A tyrosine lies in the middle of a stretch of β-sheet on this target, an ester cyclase from Chitinophagaceae. Around it are a methionine, a leucine and a tryptophan, with charged residues along the rim. A 92-residue minibinder meets this surface mainly through its second and third helices.

The target sequence: MTIQQQKDFIGKYIDVIWNQGDTSRLEEFLHPSFTDHGIPGNLPPNAEGLKQWIAQTHSSFVPETIIEDQVTEDNKSMIKITMRMKHIGTWRGIAATGLTVTTKGYRCFRLQNNQIIEHWALIDGAALEKELLAFSH

The starting design: GLRFSDSMSLREALLRAEQLEQQGWFDGNDQAESIRIFLEILRRIRRRGDDDGDDDFFFSFDGADDDDDDSSSRRLRLARDVLQFLYWKLLQ

This is the structural model for those sequences.
């Protein structure tokens, strides 16, 4: 897989799964042995846990993840992202505000056989919470 | 809060982040495993830059971006961005 093919593949993964929430298509992207280190520790660290996390995210937000930069190092692809999130449901005890809030972060994907086999994330959830609390009605 | 100074090299920033990890600063953080992997990736980016000879004569410091993922300047800038994010996130 070329660097451009990796960009296209990761971009499609972010759009279909994270932006659209269509987890019925996870098998198009994930290796059967997929492990997710970037989801809450109370969820299984696998595709099933990721499905639950995506569903929880979409119950609270309408998300838009924008890939701002991407670098490949060995078999890992690291992306810099902005997440624009319209707050439509309860999240961390904060009732829906209707506001669009923004946070930044990074995701890393390990690729094997042209599939995502591992995922790591550094997302600033505290920034989202702070923005929502500052705009309480 | 702590900031990266313009005089702190990527190597120095990475060593400081590793010292914080060894001191248990990330213990109990729900992203601790992710932090370890991002630090490992940044170390490899630094080592690859070192092996390429790190020739400043052929690179602009503002790092004109040419859409090449293998550009040393772009990779080093992204590595600094990640480290700054880690420091900011960890010191709140």
């Amino acid at each position: 897989m070329t660097i451009q093919q990796q960009k296209d593949f990761i971009g499609k993964y972010i759009d279909v799964i994270w932006n659209q929430g269509d987890t019925s298509r996870l098998e198009e992207f994930l290796h059967p042995s997929f492990t997710d280190h970037g989801i809450p520790g109370n969820l299984p660290p696998n595709a099933e846990g990721l499905k639950q996390w995506i569903a929880q995210t979409h119950s609270s937000f309408v998300p838009e993840t924008i890939i701002e930069d991407q670098v490949t190092e060995d078999n890992k692809s690291m992306i810099k992202i902005t997440m624009r999130m319209k707050h439509i449901g309860t999240w961390r005890g904060i009732a829906a505000t209707g506001l669009t809030v923004t946070t930044k972060g990074y995701r890393c994907f390990r690729l094997q056989n042209n599939q995502i086999i591992e995922h790591w994330a550094l997302i600033d959830g505290a920034a989202l919470e702070k923005e929502l609390l500052a705009f309480s009605h | 809060g702590l900031r990266f100074s313009d005089s702190m090299s990527l190597r120095e920033a990475l060593l400081r982040a590793e010292q914080l990890e060894q001191q248990g600063w990330f213990d109990g953080n729900d992203q601790a495993e992710s932090i370890r992997i991002f630090l490992e990736i940044l170390r490899r980016i630094r080592r690859r830059g070192d092996d390429d000879g790190d020739d400043d004569f052929f690179f602009s410091f503002d790092g004109a971006d040419d859409d090449d993922d293998d550009s040393s300047s772009r990779r080093l800038r992204l590595a600094r961005d990640v480290l700054q994010f880690l420091y900011w996130k960890l010191l709140q």

Every structure and outcome here is computed, so each is a prediction about binding and none is a measurement. Each step mutates the current lead, initially the starting design, and is compared with it.

## Step 1: F38W and R44Q

Both mutations are in helix 2. The binder's F38 nestles among target residues M78, Y106, R107, C108, W120, A121 and L122, while its R44 forms a salt bridge with target D74 and leans on E73. The pair is predicted to be strongly deleterious, and no reliable pose emerges. Tryptophan may be too bulky, and glutamine gives up a charge, but the effects cannot be separated.

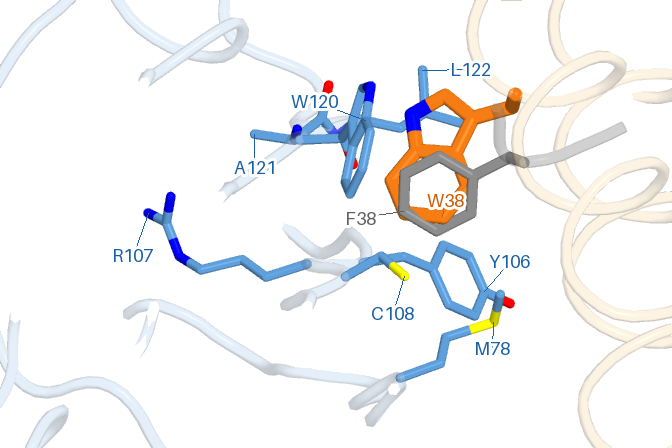
F38W by target M78, Y106 and W120, with the old side chain gray, the new one orange and target residues blue. Only one of the repeated predictions is pictured each time, with dashes for its possible hydrogen bonds; the discussion ignores those that don't recur across predictions.

## Step 2: V82L

In helix 3, the binder's V82 rests against target M78 and Y106. Lengthening it to leucine is predicted to be neutral, and the lead stays. L82 keeps both neighbors and adds a backbone hydrogen bond to Y106, while binder I41 loses touch with target K76. The changes may offset each other.

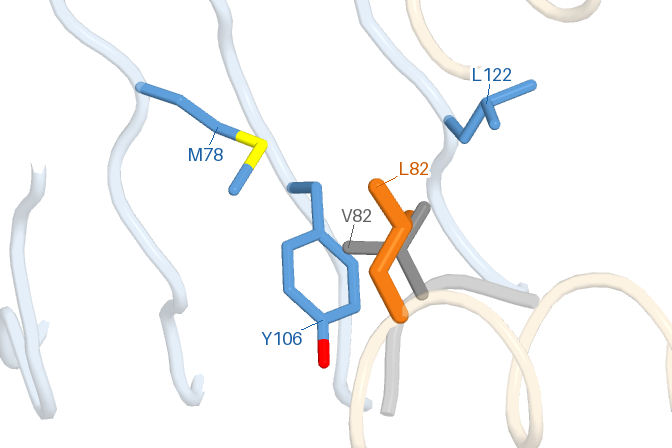
V82L with target M78, Y106 and L122.

## Step 3: Q31F and F38Y

The binder's Q31 sits in a loop against target L122, and F38 fills the hydrophobic patch beside it. With both mutated, predicted affinity falls sharply. The model finds no convincing placement. Burying tyrosine's hydroxyl could be costly, though Q31F may share the blame.

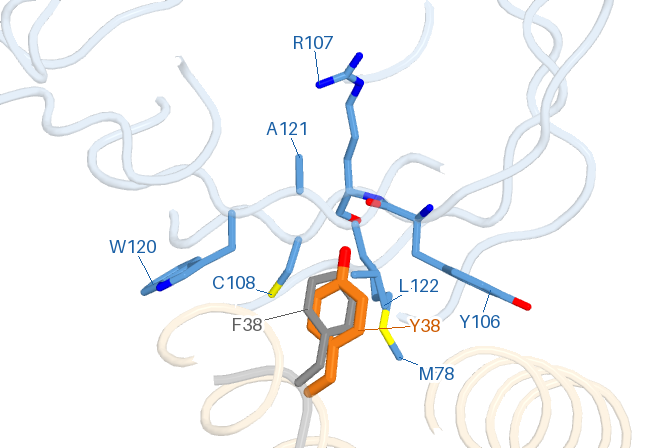
F38Y among target M78, Y106, C108 and W120.

## Step 4: R74N and R75L

In helix 3, binder R74 pairs with target D69 but lies near the like-charged K7. Binder R75 touches target V71, hydrogen-bonds to the T72 backbone and forms a salt bridge with E73. Replacing both is predicted to be deleterious, leaving the pose uncertain. Losing positive charge opposite these acidic residues is a plausible cause, though neither mutation is isolated.

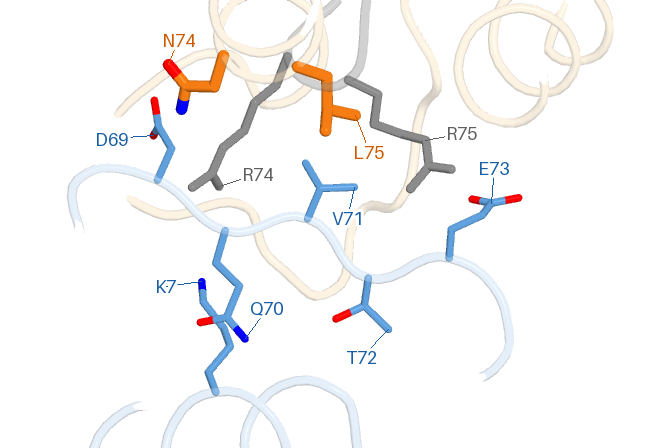
R74N and R75L near target D69, V71, T72 and E73.

## Step 5: F85L

The binder's F85, in helix 3, lies across target K104, G105 and Y106 and reaches L122, I123 and D124. With leucine there, the modelled interface deteriorates badly, and no dependable pose remains. Glycine has no side chain, so the sheet at G105 probably offers a shallow floor that a flat ring covers better than a smaller, branched group.

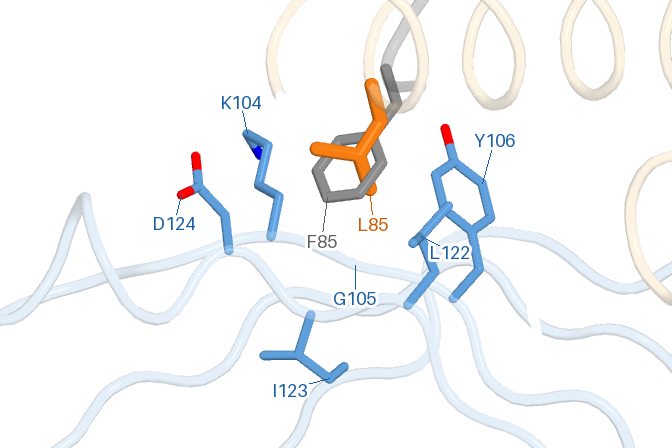
F85L over target G105, Y106 and L122.

## Step 6: D69L

The binder's own D69, in a loop, forms a salt bridge with target K7. Swapping it for leucine leaves predicted affinity about level, so it is not adopted. L69 lies against target I3 and K7, and binder R48 gains a salt bridge with target D74. These gains may compensate for the lost charge pair.

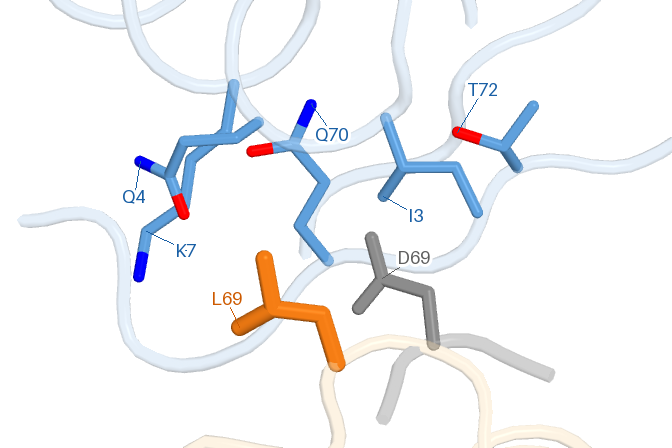
Binder D69L beside target I3 and K7.

## Step 7: I41H and R44D

In helix 2, binder I41 touches target K76, M78 and C108, and R44 pairs with target D74. The modelled interface deteriorates with this double mutation. H41 no longer reaches M78, and D44 pairs with target K76 instead. Binder F85 also loses target K104. Either a more polar group by the methionine or an acid near E73 and D74 could be responsible.

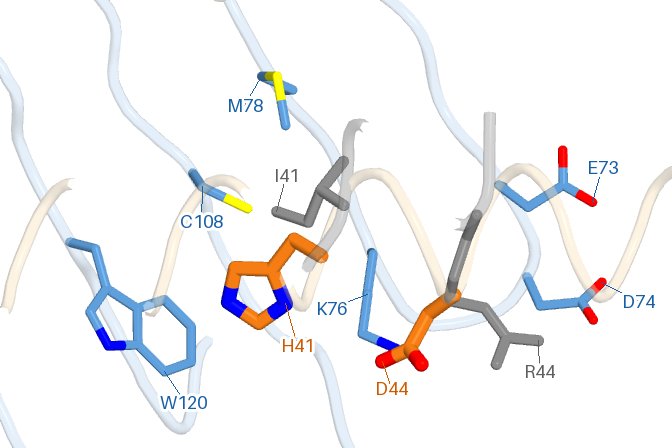
I41H and R44D facing target E73, D74, K76 and M78.

## Step 8: I37V and I41V

The binder's I37 rests on target W120, one helical turn from I41 and its contacts with K76, M78 and C108. Shortening both to valine is predicted to be beneficial, and this becomes the current lead. V37 keeps W120 and adds K76, while V41 trades C108 for E73. Smaller hydrophobic groups may let helix 2 settle more comfortably on the sheet, but the credit belongs to the pair.

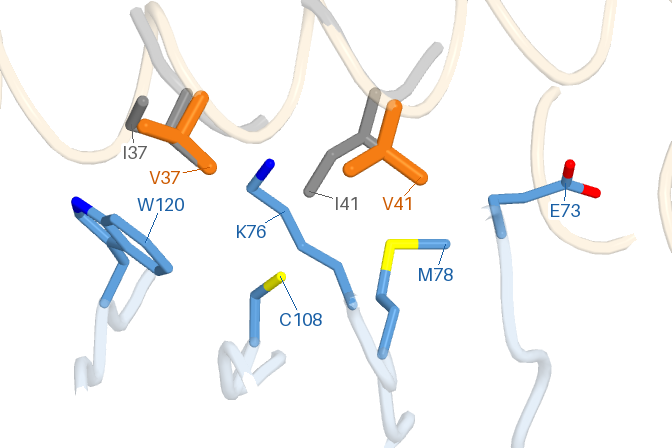
I37V and I41V with target E73, K76, M78 and W120.

## Step 9: I45Y

Further along helix 2, binder I45 touches target E73. Tyrosine here makes predicted affinity fall steeply. Y45 still meets E73, and binder F59 and W88 gain target contacts, but V41 loses E73 and M78, and R74 loses a hydrogen bond to the target's Q70 backbone. The larger ring seems to disturb its neighbors' fit.

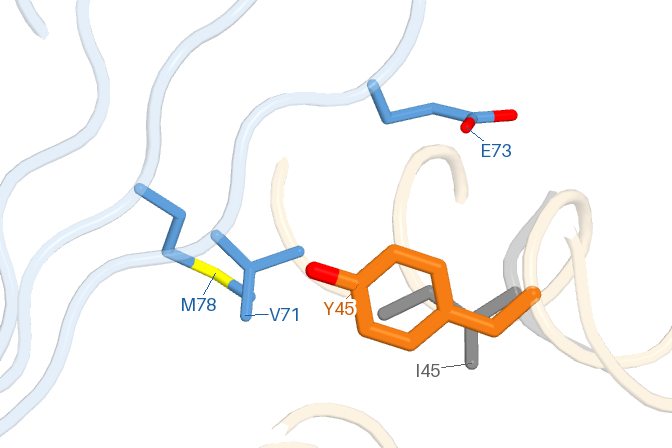
I45Y near target V71, E73 and M78.

## Step 10: F38K

This mutation puts lysine where the binder's phenylalanine sits between target M78, Y106, W120 and L122. It is predicted to be severely deleterious, with no trustworthy pose. The likely cost is a charge in greasy surroundings, together with the loss of the ring's close fit.

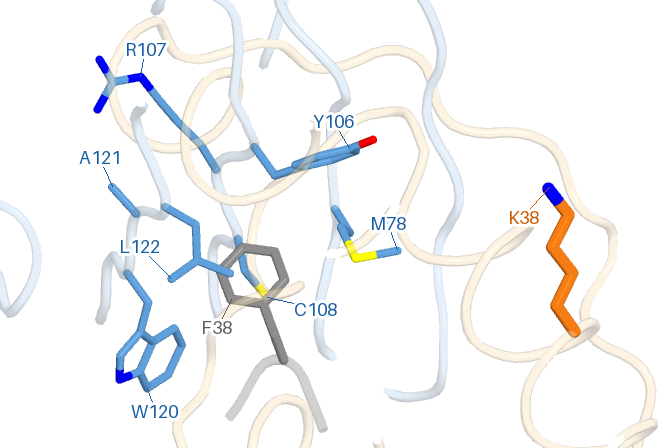
F38K laid onto the earlier design's pose, among target M78, Y106, W120 and L122.

## Step 11: F38V and V82L

Binder F38 and V82 both touch target M78 and Y106, from different helices. Shrinking the first and enlarging the second makes the modelled interface deteriorate drastically, and the binder cannot be placed with confidence. V82L alone was neutral on the previous lead, so suspicion falls on F38V. Valine is hydrophobic but probably too small to fill the space.

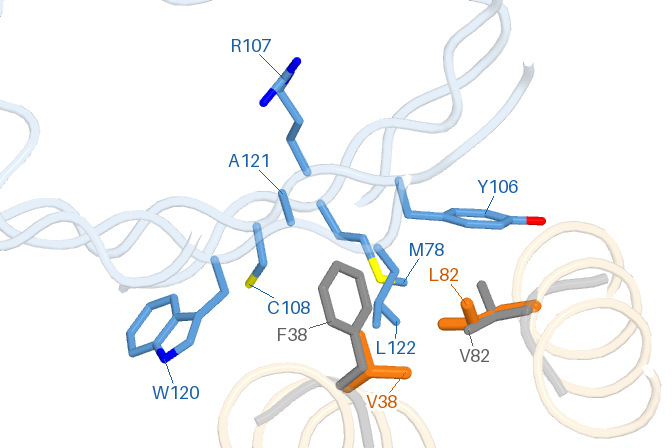
F38V and V82L with target M78, Y106 and W120.

## Step 12: R74S

In the current lead, binder R74 forms a salt bridge with target D69 and a hydrogen bond to the Q70 backbone. Serine is predicted to be neutral and is not kept. S74 only grazes target D69, Q70 and V71, which suggests the arginine's bonds add little, perhaps because water competes for them.

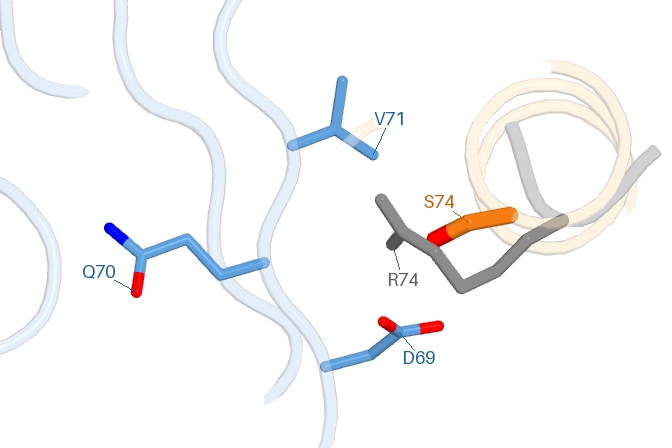
R74S beside target D69, Q70 and V71.

## Step 13: R74E

Glutamate reverses the charge of the same binder arginine, opposite target D69. Predicted affinity hardly moves, and the lead stands. E74 just brushes target D69 and V71, so it may avoid much repulsion. This tolerance makes R75L the likelier cause of the predicted loss in step 4.

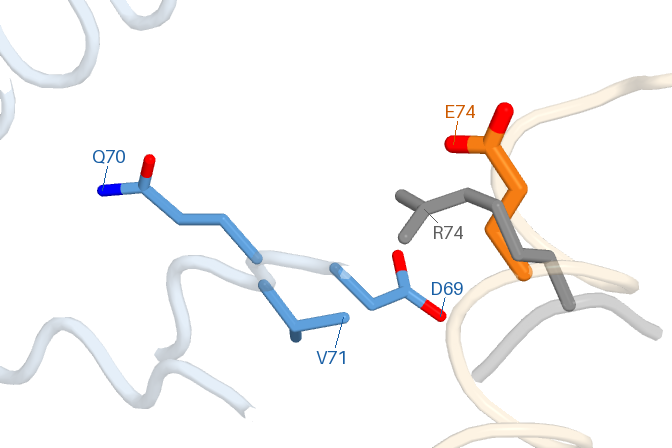
R74E beside target D69, Q70 and V71.

## Step 14: L78F

The binder's L78, in helix 3, touches target D69, V71, M78 and K80. With phenylalanine, the modelled interface improves, giving a new lead that also retains both valines. F78 gives up K80 but reaches Q70, I79 and Y106. Broader coverage of the sheet apparently outweighs losses elsewhere, including binder V82's contact with target M78 and binder K89's salt bridge with target D124.

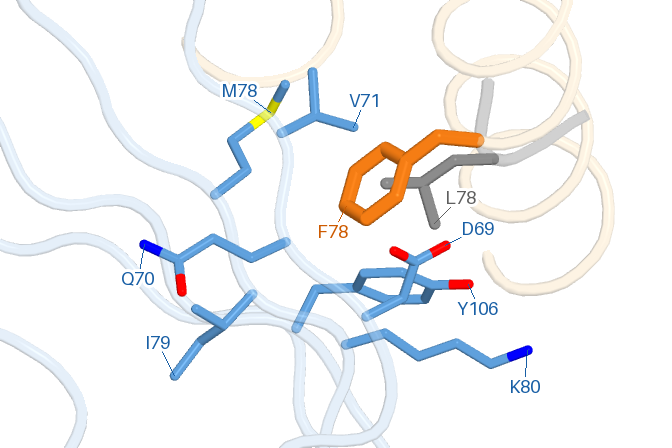
L78F over target V71, M78, I79 and Y106.

## Step 15: R44K and V82L

Binder R44 meets target E73 and D74, while V82 now touches only Y106. Together, these conservative mutations are predicted to be deleterious. K44 keeps the salt bridge but sits near the like-charged target K76, and L82 stays on Y106. Binder V41, L42 and I45 lose contact with target K76, M78 and E73 respectively, hinting that helix 2 shifts.

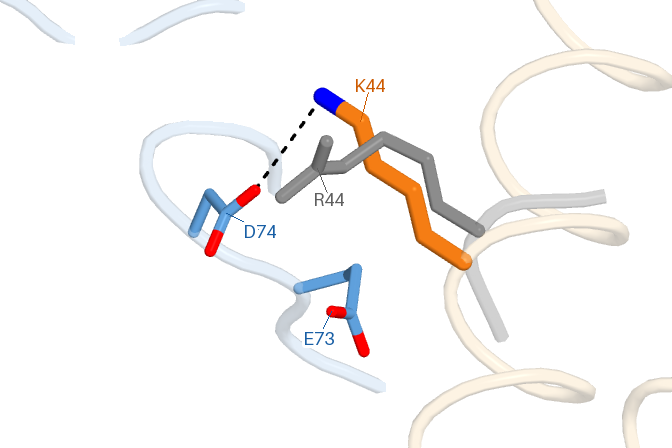
R44K near target E73 and D74.

## Step 16: R44K

Here lysine alone replaces the binder arginine that pairs with target D74. The modelled interface is essentially unchanged, and the lead keeps R44. K44 preserves the salt bridge and the E73 contact, so either positive residue seems to serve. The predicted loss in step 15 therefore points to V82L or the combination. Leucine may have less room once F78 sits a turn away.

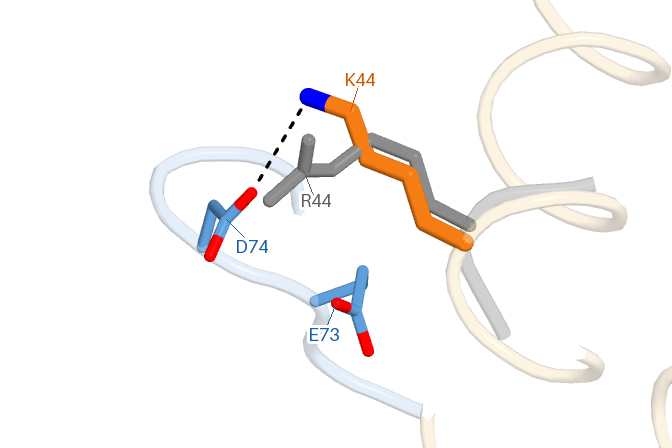
R44K on its own, with target E73 and D74.

## Step 17: Q31D

The binder's Q31 touches target L122 and now hydrogen-bonds to the I123 backbone. Aspartate is predicted to be neutral and is not carried forward. D31 keeps L122 but loses that bond, while binder K89 gains one to I123. Binder S34 and D81 lose hydrogen bonds to target A121 and Y106, so the contacts alone do not explain why so little changes.

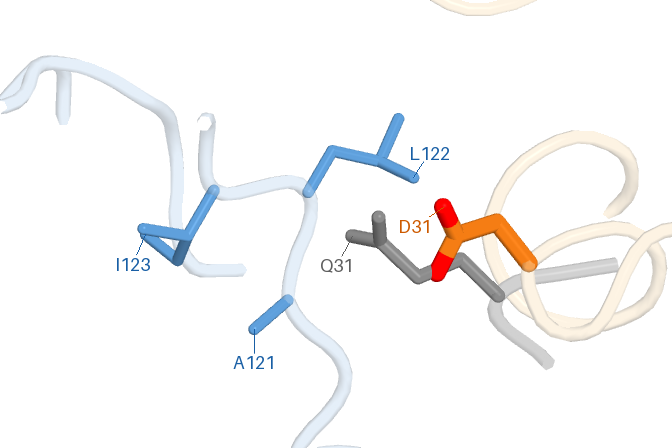
Q31D beside target A121, L122 and I123.

## The resulting design

The best design is the lead from step 14, carrying I37V, I41V and L78F. Its modelled interface is confident and greatly improved over the start.

The final sequence: GLRFSDSMSLREALLRAEQLEQQGWFDGNDQAESIRVFLEVLRRIRRRGDDDGDDDFFFSFDGADDDDDDSSSRRLRFARDVLQFLYWKLLQ

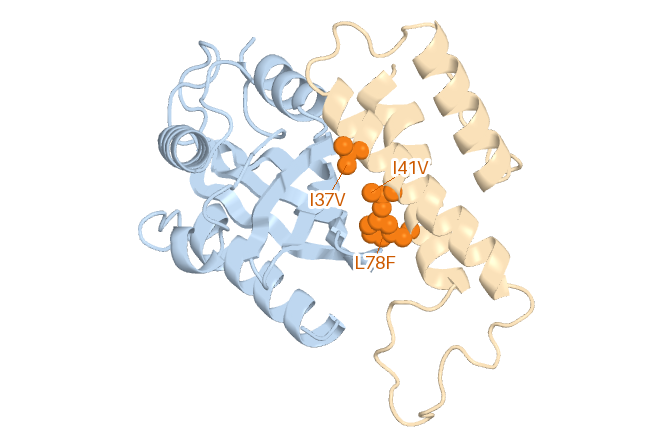
The final complex, with the target pale blue, the binder pale orange and side chains that differ from the start as orange spheres.

## What this target wants

The predictions favor phenylalanines spread across the sheet. Binder F38 fills the patch formed by target M78, Y106, W120 and L122, F85 covers G105 and its neighbors, and F78 spans V71 to Y106. Every variant that replaces F38 or F85 fares much worse in the model, although only F38K and F85L are tested alone.

Around these rings, the predictions favor compact hydrophobic side chains: valines at binder positions 37 and 41 together, isoleucine over tyrosine at 45, and valine as the safer choice at 82.

At the acidic edge formed by target E73 and D74, they support keeping arginine or lysine at binder position 44 and, less directly, arginine at 75. Binder positions 31, 69 and 74 tolerate the single mutations tried. The changes to avoid are a charge at position 38, shrinking the rings at 38 or 85, and adding bulk at 45.